# Fitting a helical minibinder to an alpha-beta barrel protein

How do you grip a surface where hydroxyl groups, charges and hydrocarbon sit side by side? Our site, on a bacterial stress responsive alpha-beta barrel domain protein, is a largely helical face that mixes threonine, serine and arginine with leucine and valine. Its polar groups invite hydrogen bonds, but water already supplies those, so each one a binder makes comes at a price.

Our binder is an 88-residue miniprotein, and we will compare a series of its variants, each against the best design so far, the incumbent. All the structures and binding effects here come from prediction rather than measurement.

The target sequence is: MIVHIVLFKWQEGTSSETLESVVKSLEALKDKIPEILEISCGQNFSERAKGFEHGLMVKFSDRTALTTYASHPAHLEVVNNLIRPILVDIIALDYEI

The starting design is: HQHQDQQQNLTPEEQRLQRMMDKRINQIQAITQKYVKLLSDEDLDEIPDFIDWFKFEIDEYDEESEQRVERFYEKLQRAVEEALEAQR

Predicted complex (target, then binder):
Amino acid sequence: MIVHIVLFKWQEGTSSETLESVVKSLEALKDKIPEILEISCGQNFSERAKGFEHGLMVKFSDRTALTTYASHPAHLEVVNNLIRPILVDIIALDYEI
Amino acid sequence: HQHQDQQQNLTPEEQRLQRMMDKRINQIQAITQKYVKLLSDEDLDEIPDFIDWFKFEIDEYDEESEQRVERFYEKLQRAVEEALEAQR
């Protein structure tokens, strides 16, 4: 099983409505990408956030499922239309359990 | 916003390179979706990293970036061809 974690740093001044749209669109990928086992996305409230305001967690059965997700048109549509326009920085972490 | 300003400021050559790379990225996506179950663990690990680089880390649409996209596309095509030959 693979855990995929992403931390997002957004442009200053991005509205809460825009960020809610990103979260909802990422969560909606569960209905579009069968390879997603679990997905959650939310606001980072840690005092040690270092400016990374949101986190995404996705679980996959194996590397095949992760790669299918990474190249999936529905995922890339969210990335290109909603995330890239407001993204300042990103950290990704993948590990096996 | 940064991505919109960056696209609006592209030179004609940068725009041409962007279109060529976008075409290759679409082909990489399609090949991956079709053949993902035949790929080695090494190839499977490299595809997400490459796509993330193109989506989030690419700074310039220049010949170096275009060559990186072309080399990855050719590597992926070769990996698929080899996997298909092994099935025969």

Two binder helices form the interface. From the first, Gln29, Thr32, Gln33 and Val36 meet the target between Thr64 and Leu76. The second runs from Asp41 and Asp45, beside target Arg63, to Phe56, which rests against target Val79, Leu87 and Ile90.

## Around target Thr67 and Ser71

We begin in the second helix with P48E, which leaves predicted binding about unchanged. Binder Pro48 lies against target Thr67 and Ala70. Glutamate instead forms a salt bridge with Arg63, hydrogen-bonds to Thr67 and touches Leu66. But it also comes near the like charge of target Asp94, and binder Asp41 and Asp45 lose their packing against Arg63. These effects may cancel, and the starting design remains the incumbent.

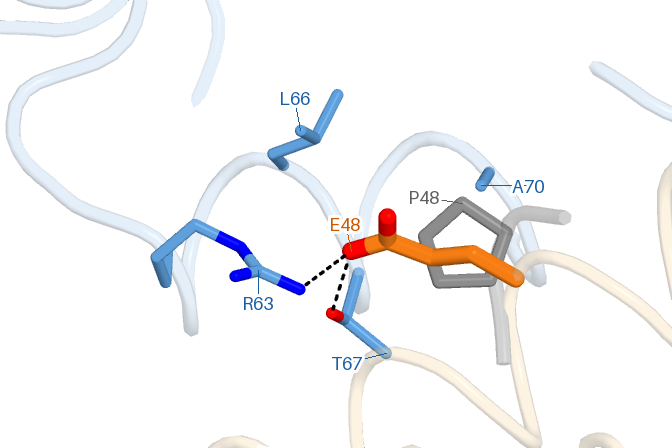
P48E beside target Arg63, Leu66, Thr67 and Ala70, with the old side chain gray, the new one orange and target residues blue. Dashes in these pictures mark polar contacts in a single prediction; a bond that most other predictions lack is treated as absent in the text.

One turn earlier, L44S gives a predicted loss. Binder Leu44 covers target Arg63, Thr64 and Thr67, and its backbone hydrogen-bonds to Thr67. With serine, the binder cannot be placed reliably, so we have no new contacts to read. Plausibly, serine is too small and polar to cover that patch.

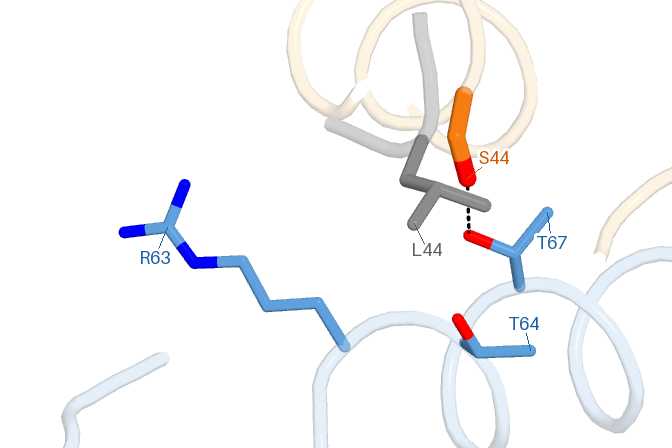
L44S with target Arg63, Thr64 and Thr67.

The I47S design is a poorer predicted binder. In the incumbent, Ile47 leans on target Thr67 from the second helix; where the serine variant sits is uncertain. Remember that threonine has a methyl group as well as a hydroxyl, so it may benefit from a hydrocarbon neighbor.

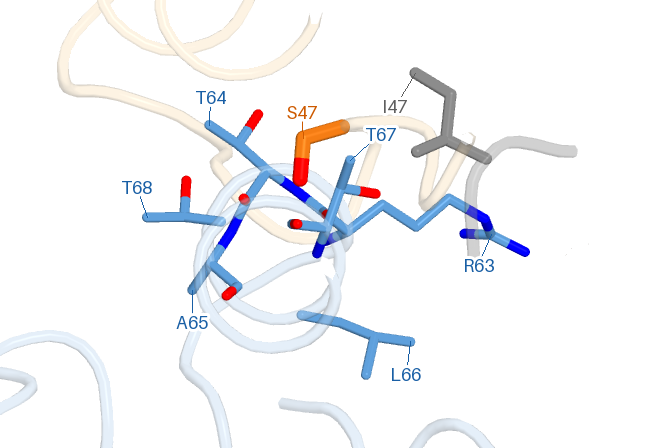
I47S, laid onto the earlier design's pose, with target residues Arg63 through Thr68.

Over on the first helix, T32S is predicted to destabilize the complex. Binder Thr32 sits against target Ser71. Serine keeps the hydroxyl and drops just a methyl group, which suggests that the methyl helps the fit, although the modelled arrangement is too doubtful to show how.

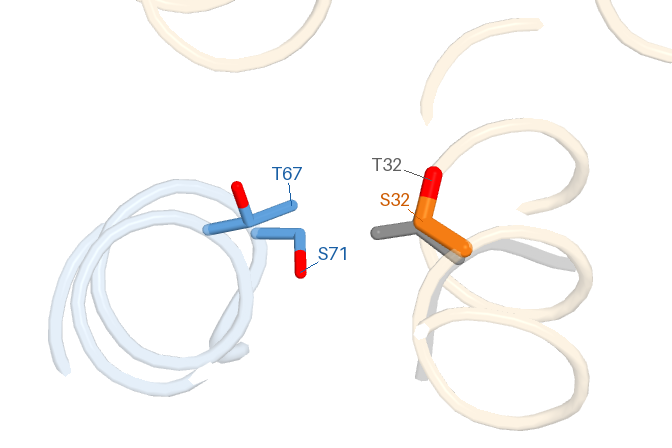
T32S near target Thr67 and Ser71.

Back at position 48, P48L produces a large predicted gain. Where proline meets target Thr67 and Ala70, leucine meets Leu66 and Thr67. Nearby, binder Ile51 picks up Ala70, Lys55 reaches His75, and Gln29 hydrogen-bonds to the Ser71 backbone, while the Leu44 backbone bond and the Asp45 packing disappear.

Compare glutamate, which also reaches Leu66 and also replaces a proline, a residue that tends to strain helices. Leucine's advantage is probably that it fills this space without bringing a charge. The P48L design becomes the incumbent.

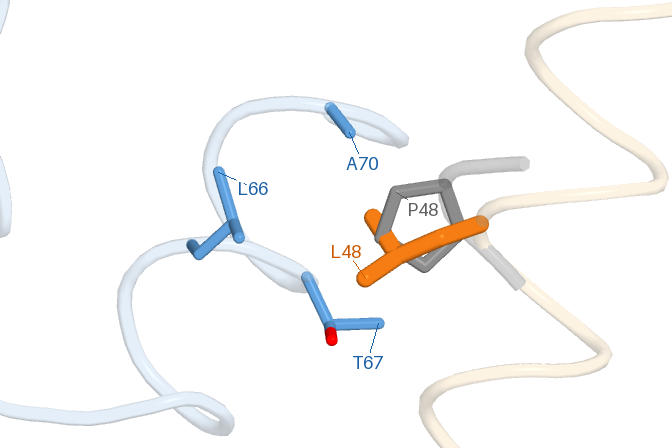
P48L with target Leu66, Thr67 and Ala70.

On that background, L44F is predicted to destabilize the complex severely. Binder Leu44 now contacts target Arg63 and Thr67, and no dependable binding geometry emerges for phenylalanine. Since both serine and an aromatic ring fare worse, I infer that this position needs leucine's size and shape as well as its hydrophobicity.

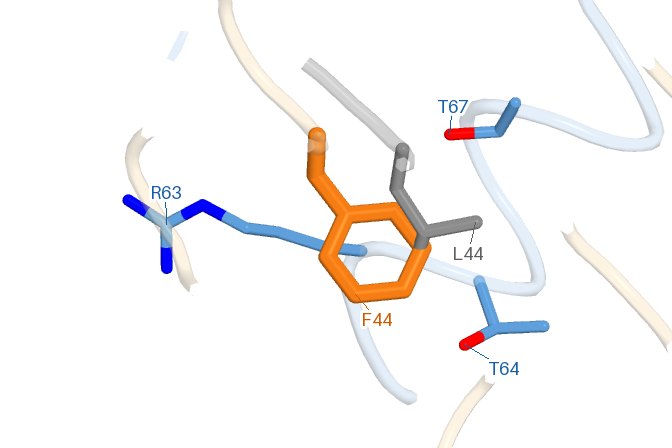
L44F beside target Arg63, Thr64 and Thr67.

A predicted loss follows from Q33T, in the first helix. Binder Gln33 hydrogen-bonds to target Ser71 and to the backbone of Thr68. Threonine keeps no lasting contact, and neighboring Thr32 comes away from Ser71 too. Both side chains are polar, so the likely difference is reach.

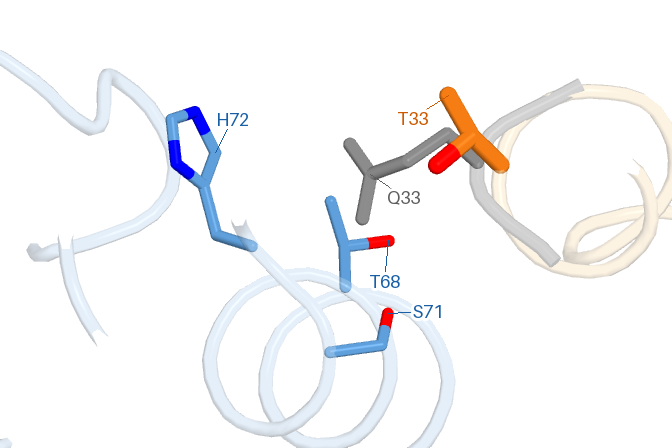
Q33T with target Thr68, Ser71 and His72.

## Toward target Leu76 and Val79

Further along the second helix, I51R makes a far poorer predicted binder. Isoleucine sits against target Ala70 and Ser71, whereas arginine leaves them for Leu76. Notice what happens on the binder's other helix: Gln29 loses target Leu76, Thr32 loses Ser71, and Gln33 loses its bond to the Thr68 backbone. A long, charged side chain here seems to disturb how both helices sit.

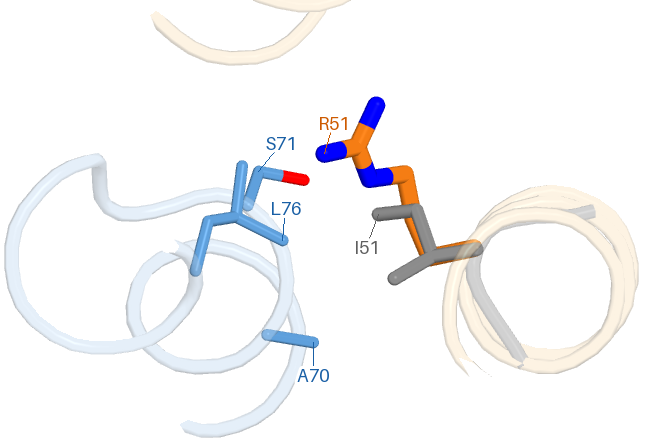
I51R among target Ala70, Ser71 and Leu76.

Another turn along, K55L is predicted to stabilize the complex greatly. Binder Lys55 hydrogen-bonds to target His75 and the Ala70 backbone, and lies along His75, Leu76 and Val79. Leucine gives up His75 and Ala70, retaining Leu76, Val79 and the bond from its own backbone to Arg84.

Why would giving up hydrogen bonds help? Probably they do not repay the cost of stripping water from lysine's charge, while leucine covers the hydrophobic patch without that cost. The incumbent is now P48L+K55L.

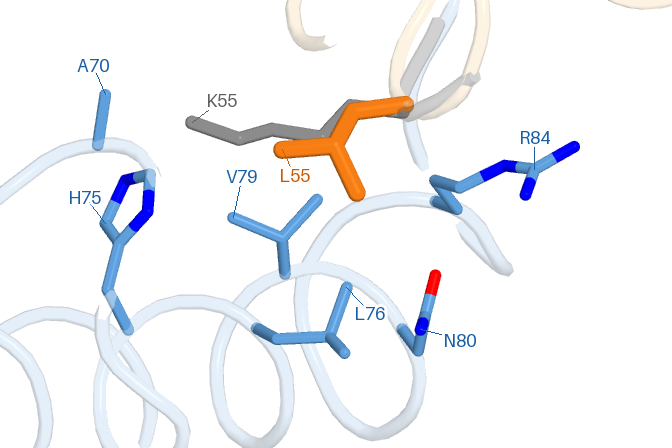
K55L with target Ala70, His75, Leu76, Val79, Asn80 and Arg84.

In the first helix, Q29A brings a predicted gain. Binder Gln29 hydrogen-bonds to the backbone of target Ser71 and touches Pro73 and Leu76; alanine simply rests against Ser71. The contacts alone do not explain the gain. Alanine does favor helices, and it has no flexible polar side chain to immobilize, either of which could help. We carry P48L+K55L+Q29A forward.

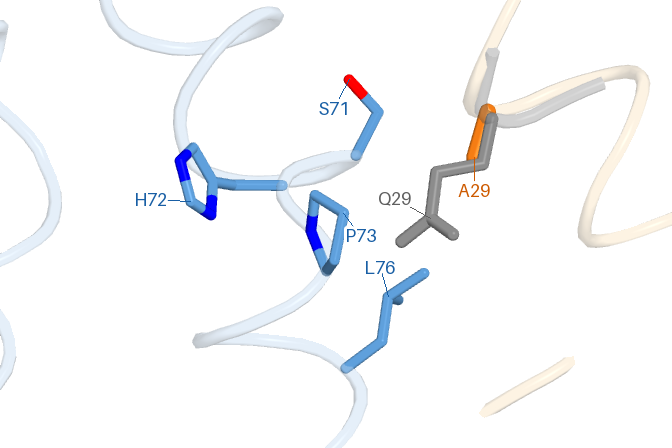
Q29A beside target Ser71, His72, Pro73 and Leu76.

## The edges of the interface

With D43N, in the second helix, predicted binding holds about level. Neither aspartate nor asparagine has a persistent partner on the target, so this charge appears to matter little. The incumbent keeps Asp43.

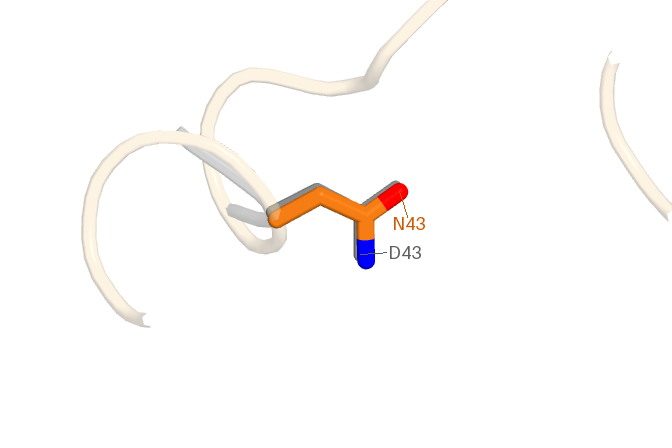
D43N, with no target residue close enough to be drawn.

At the binder's amino terminus, H1L makes no appreciable predicted difference. Histidine has no regular target contact, and leucine only grazes target Glu77, while binder Ala29 slips off Ser71. A hydrophobic residue on this terminal loop presumably finds little to cover, and we leave the mutation behind.

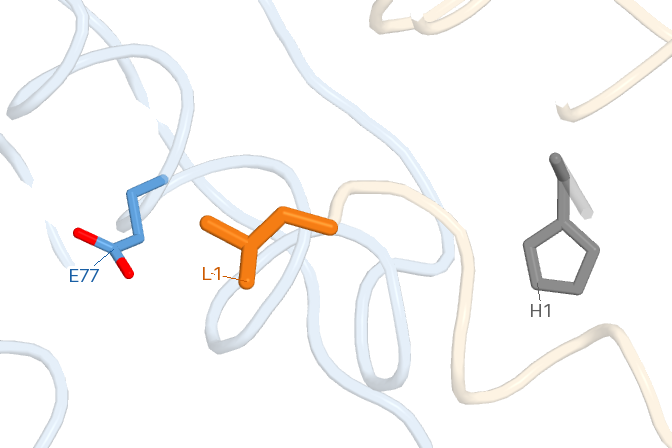
H1L near target Glu77, with the old binder laid onto the new pose.

The I25F design, mutated in the first helix, is a better predicted binder. Isoleucine makes no sustained contact with the target, but phenylalanine reaches Leu76. Binder Gln33 also gains packing against target Ser71, and Asp45 against Arg63, while Ala29 loosens from Ser71. The ring plausibly extends the hydrophobic cover that binder Leu55 already gives Leu76. I25F joins the incumbent.

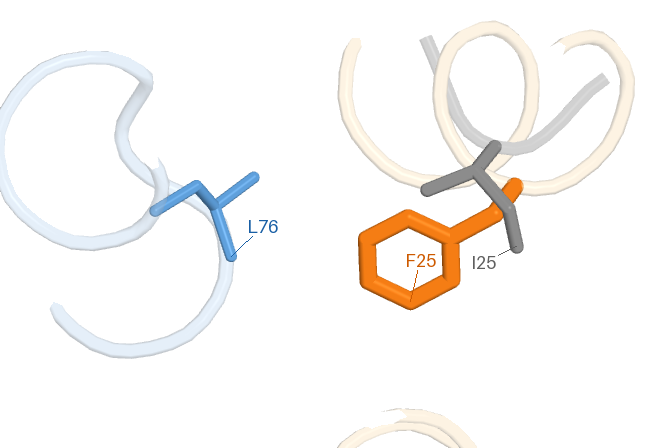
I25F with target Leu76.

## Along the binder's first helix

V36N is essentially neutral for predicted binding. Valine lies against target Thr64 and Thr67. Asparagine still touches Thr64, and hydrogen-bonds to its backbone and to Thr67 and Thr68. Elsewhere, binder His3 bonds to target Arg84, Ala29 regains Ser71, and Thr32 meets Thr67 as Ile47 leaves it. The new bonds may only just compensate for the water they displace, and Val36 stays.

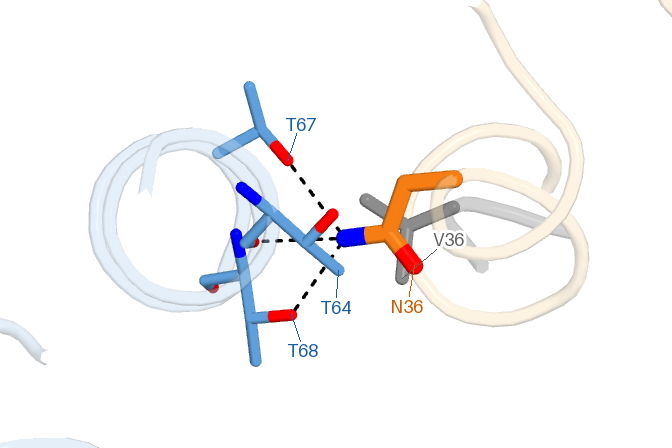
V36N with target Thr64, Thr67 and Thr68.

Returning to position 29, A29D results in a predicted loss. Alanine now only brushes target Ser71 and Leu76, whereas aspartate presses against Ser71 and hydrogen-bonds to it. So glutamine and aspartate each bond to that serine, and each trails alanine. Partly burying a polar group here may cost more than it returns, and aspartate is also a weak helix former.

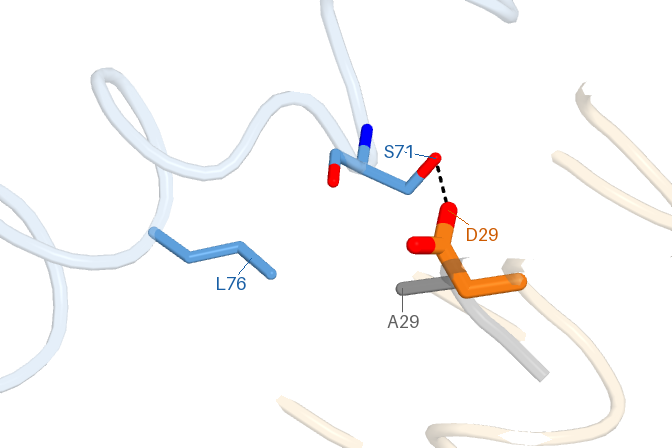
A29D beside target Ser71 and Leu76.

Predicted binding scarcely moves with K37H. Binder Lys37 skims target Thr64, and histidine makes fuller contact with it. That extra contact at the rim apparently adds little, so the incumbent stands.

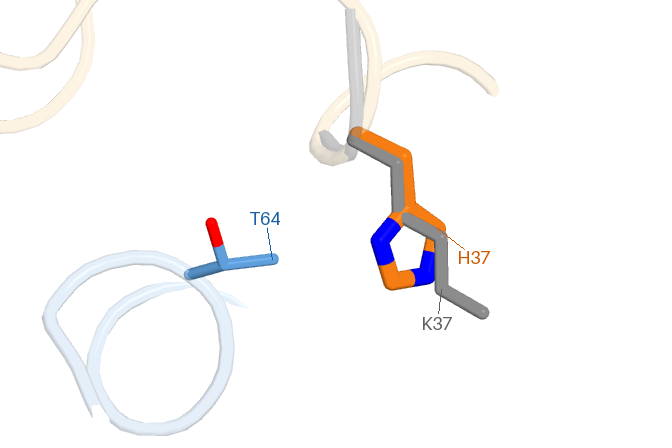
K37H with target Thr64.

The Q18L design is predicted to bind about as well as the incumbent. Neither side chain engages the target consistently, which suggests that the added hydrocarbon has no partner there. We retain Gln18.

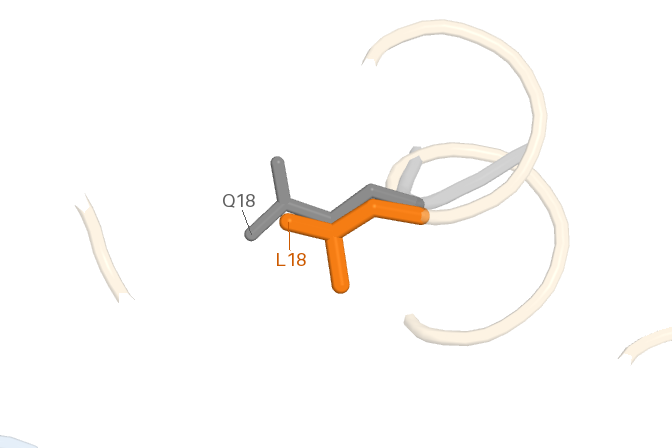
Q18L, with no target residue near enough to be shown.

## The interface as a whole

The best design in the series is I25F+Q29A+P48L+K55L, a far better predicted binder than the start, with a confidently modelled interface.

Its sequence is: HQHQDQQQNLTPEEQRLQRMMDKRFNQIAAITQKYVKLLSDEDLDEILDFIDWFLFEIDEYDEESEQRVERFYEKLQRAVEEALEAQR

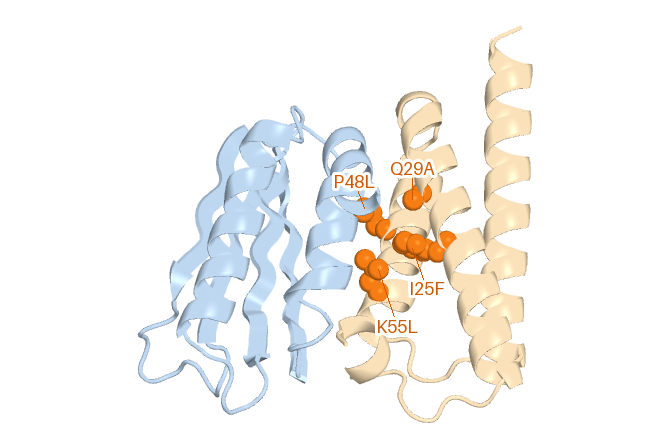
The whole final complex, with the target pale blue, the binder pale orange and the side chains that differ from the start as orange spheres.

So what does this target want? The predictions most strongly favor leucine at binder position 48, against target Leu66 and Thr67, and at position 55, against Leu76 and Val79. They also favor an aromatic ring at 25 that reaches Leu76, and a small, nonpolar residue at 29.

Around these, they favor keeping binder Leu44, Ile47 and Ile51 as aliphatic cover for the target helix from Arg63 to Ser71, with Thr32 against Ser71 and Gln33 supplying hydrogen bonds to Ser71 and the Thr68 backbone. Position 36 accepts valine or asparagine. The hydrophobic contacts of binder Phe56 and the salt bridge from Asp45 to target Arg63 persist, though no mutation tests them directly.

The predictions argue against charge at binder positions 29, 48, 51 and 55, against shortening the side chains at 32, 33, 44 and 47, and against a bulky ring at 44. On this surface they favor well-fitted hydrocarbon around a well-placed glutamine, and an additional hydrogen bond is not by itself a reason to expect tighter binding.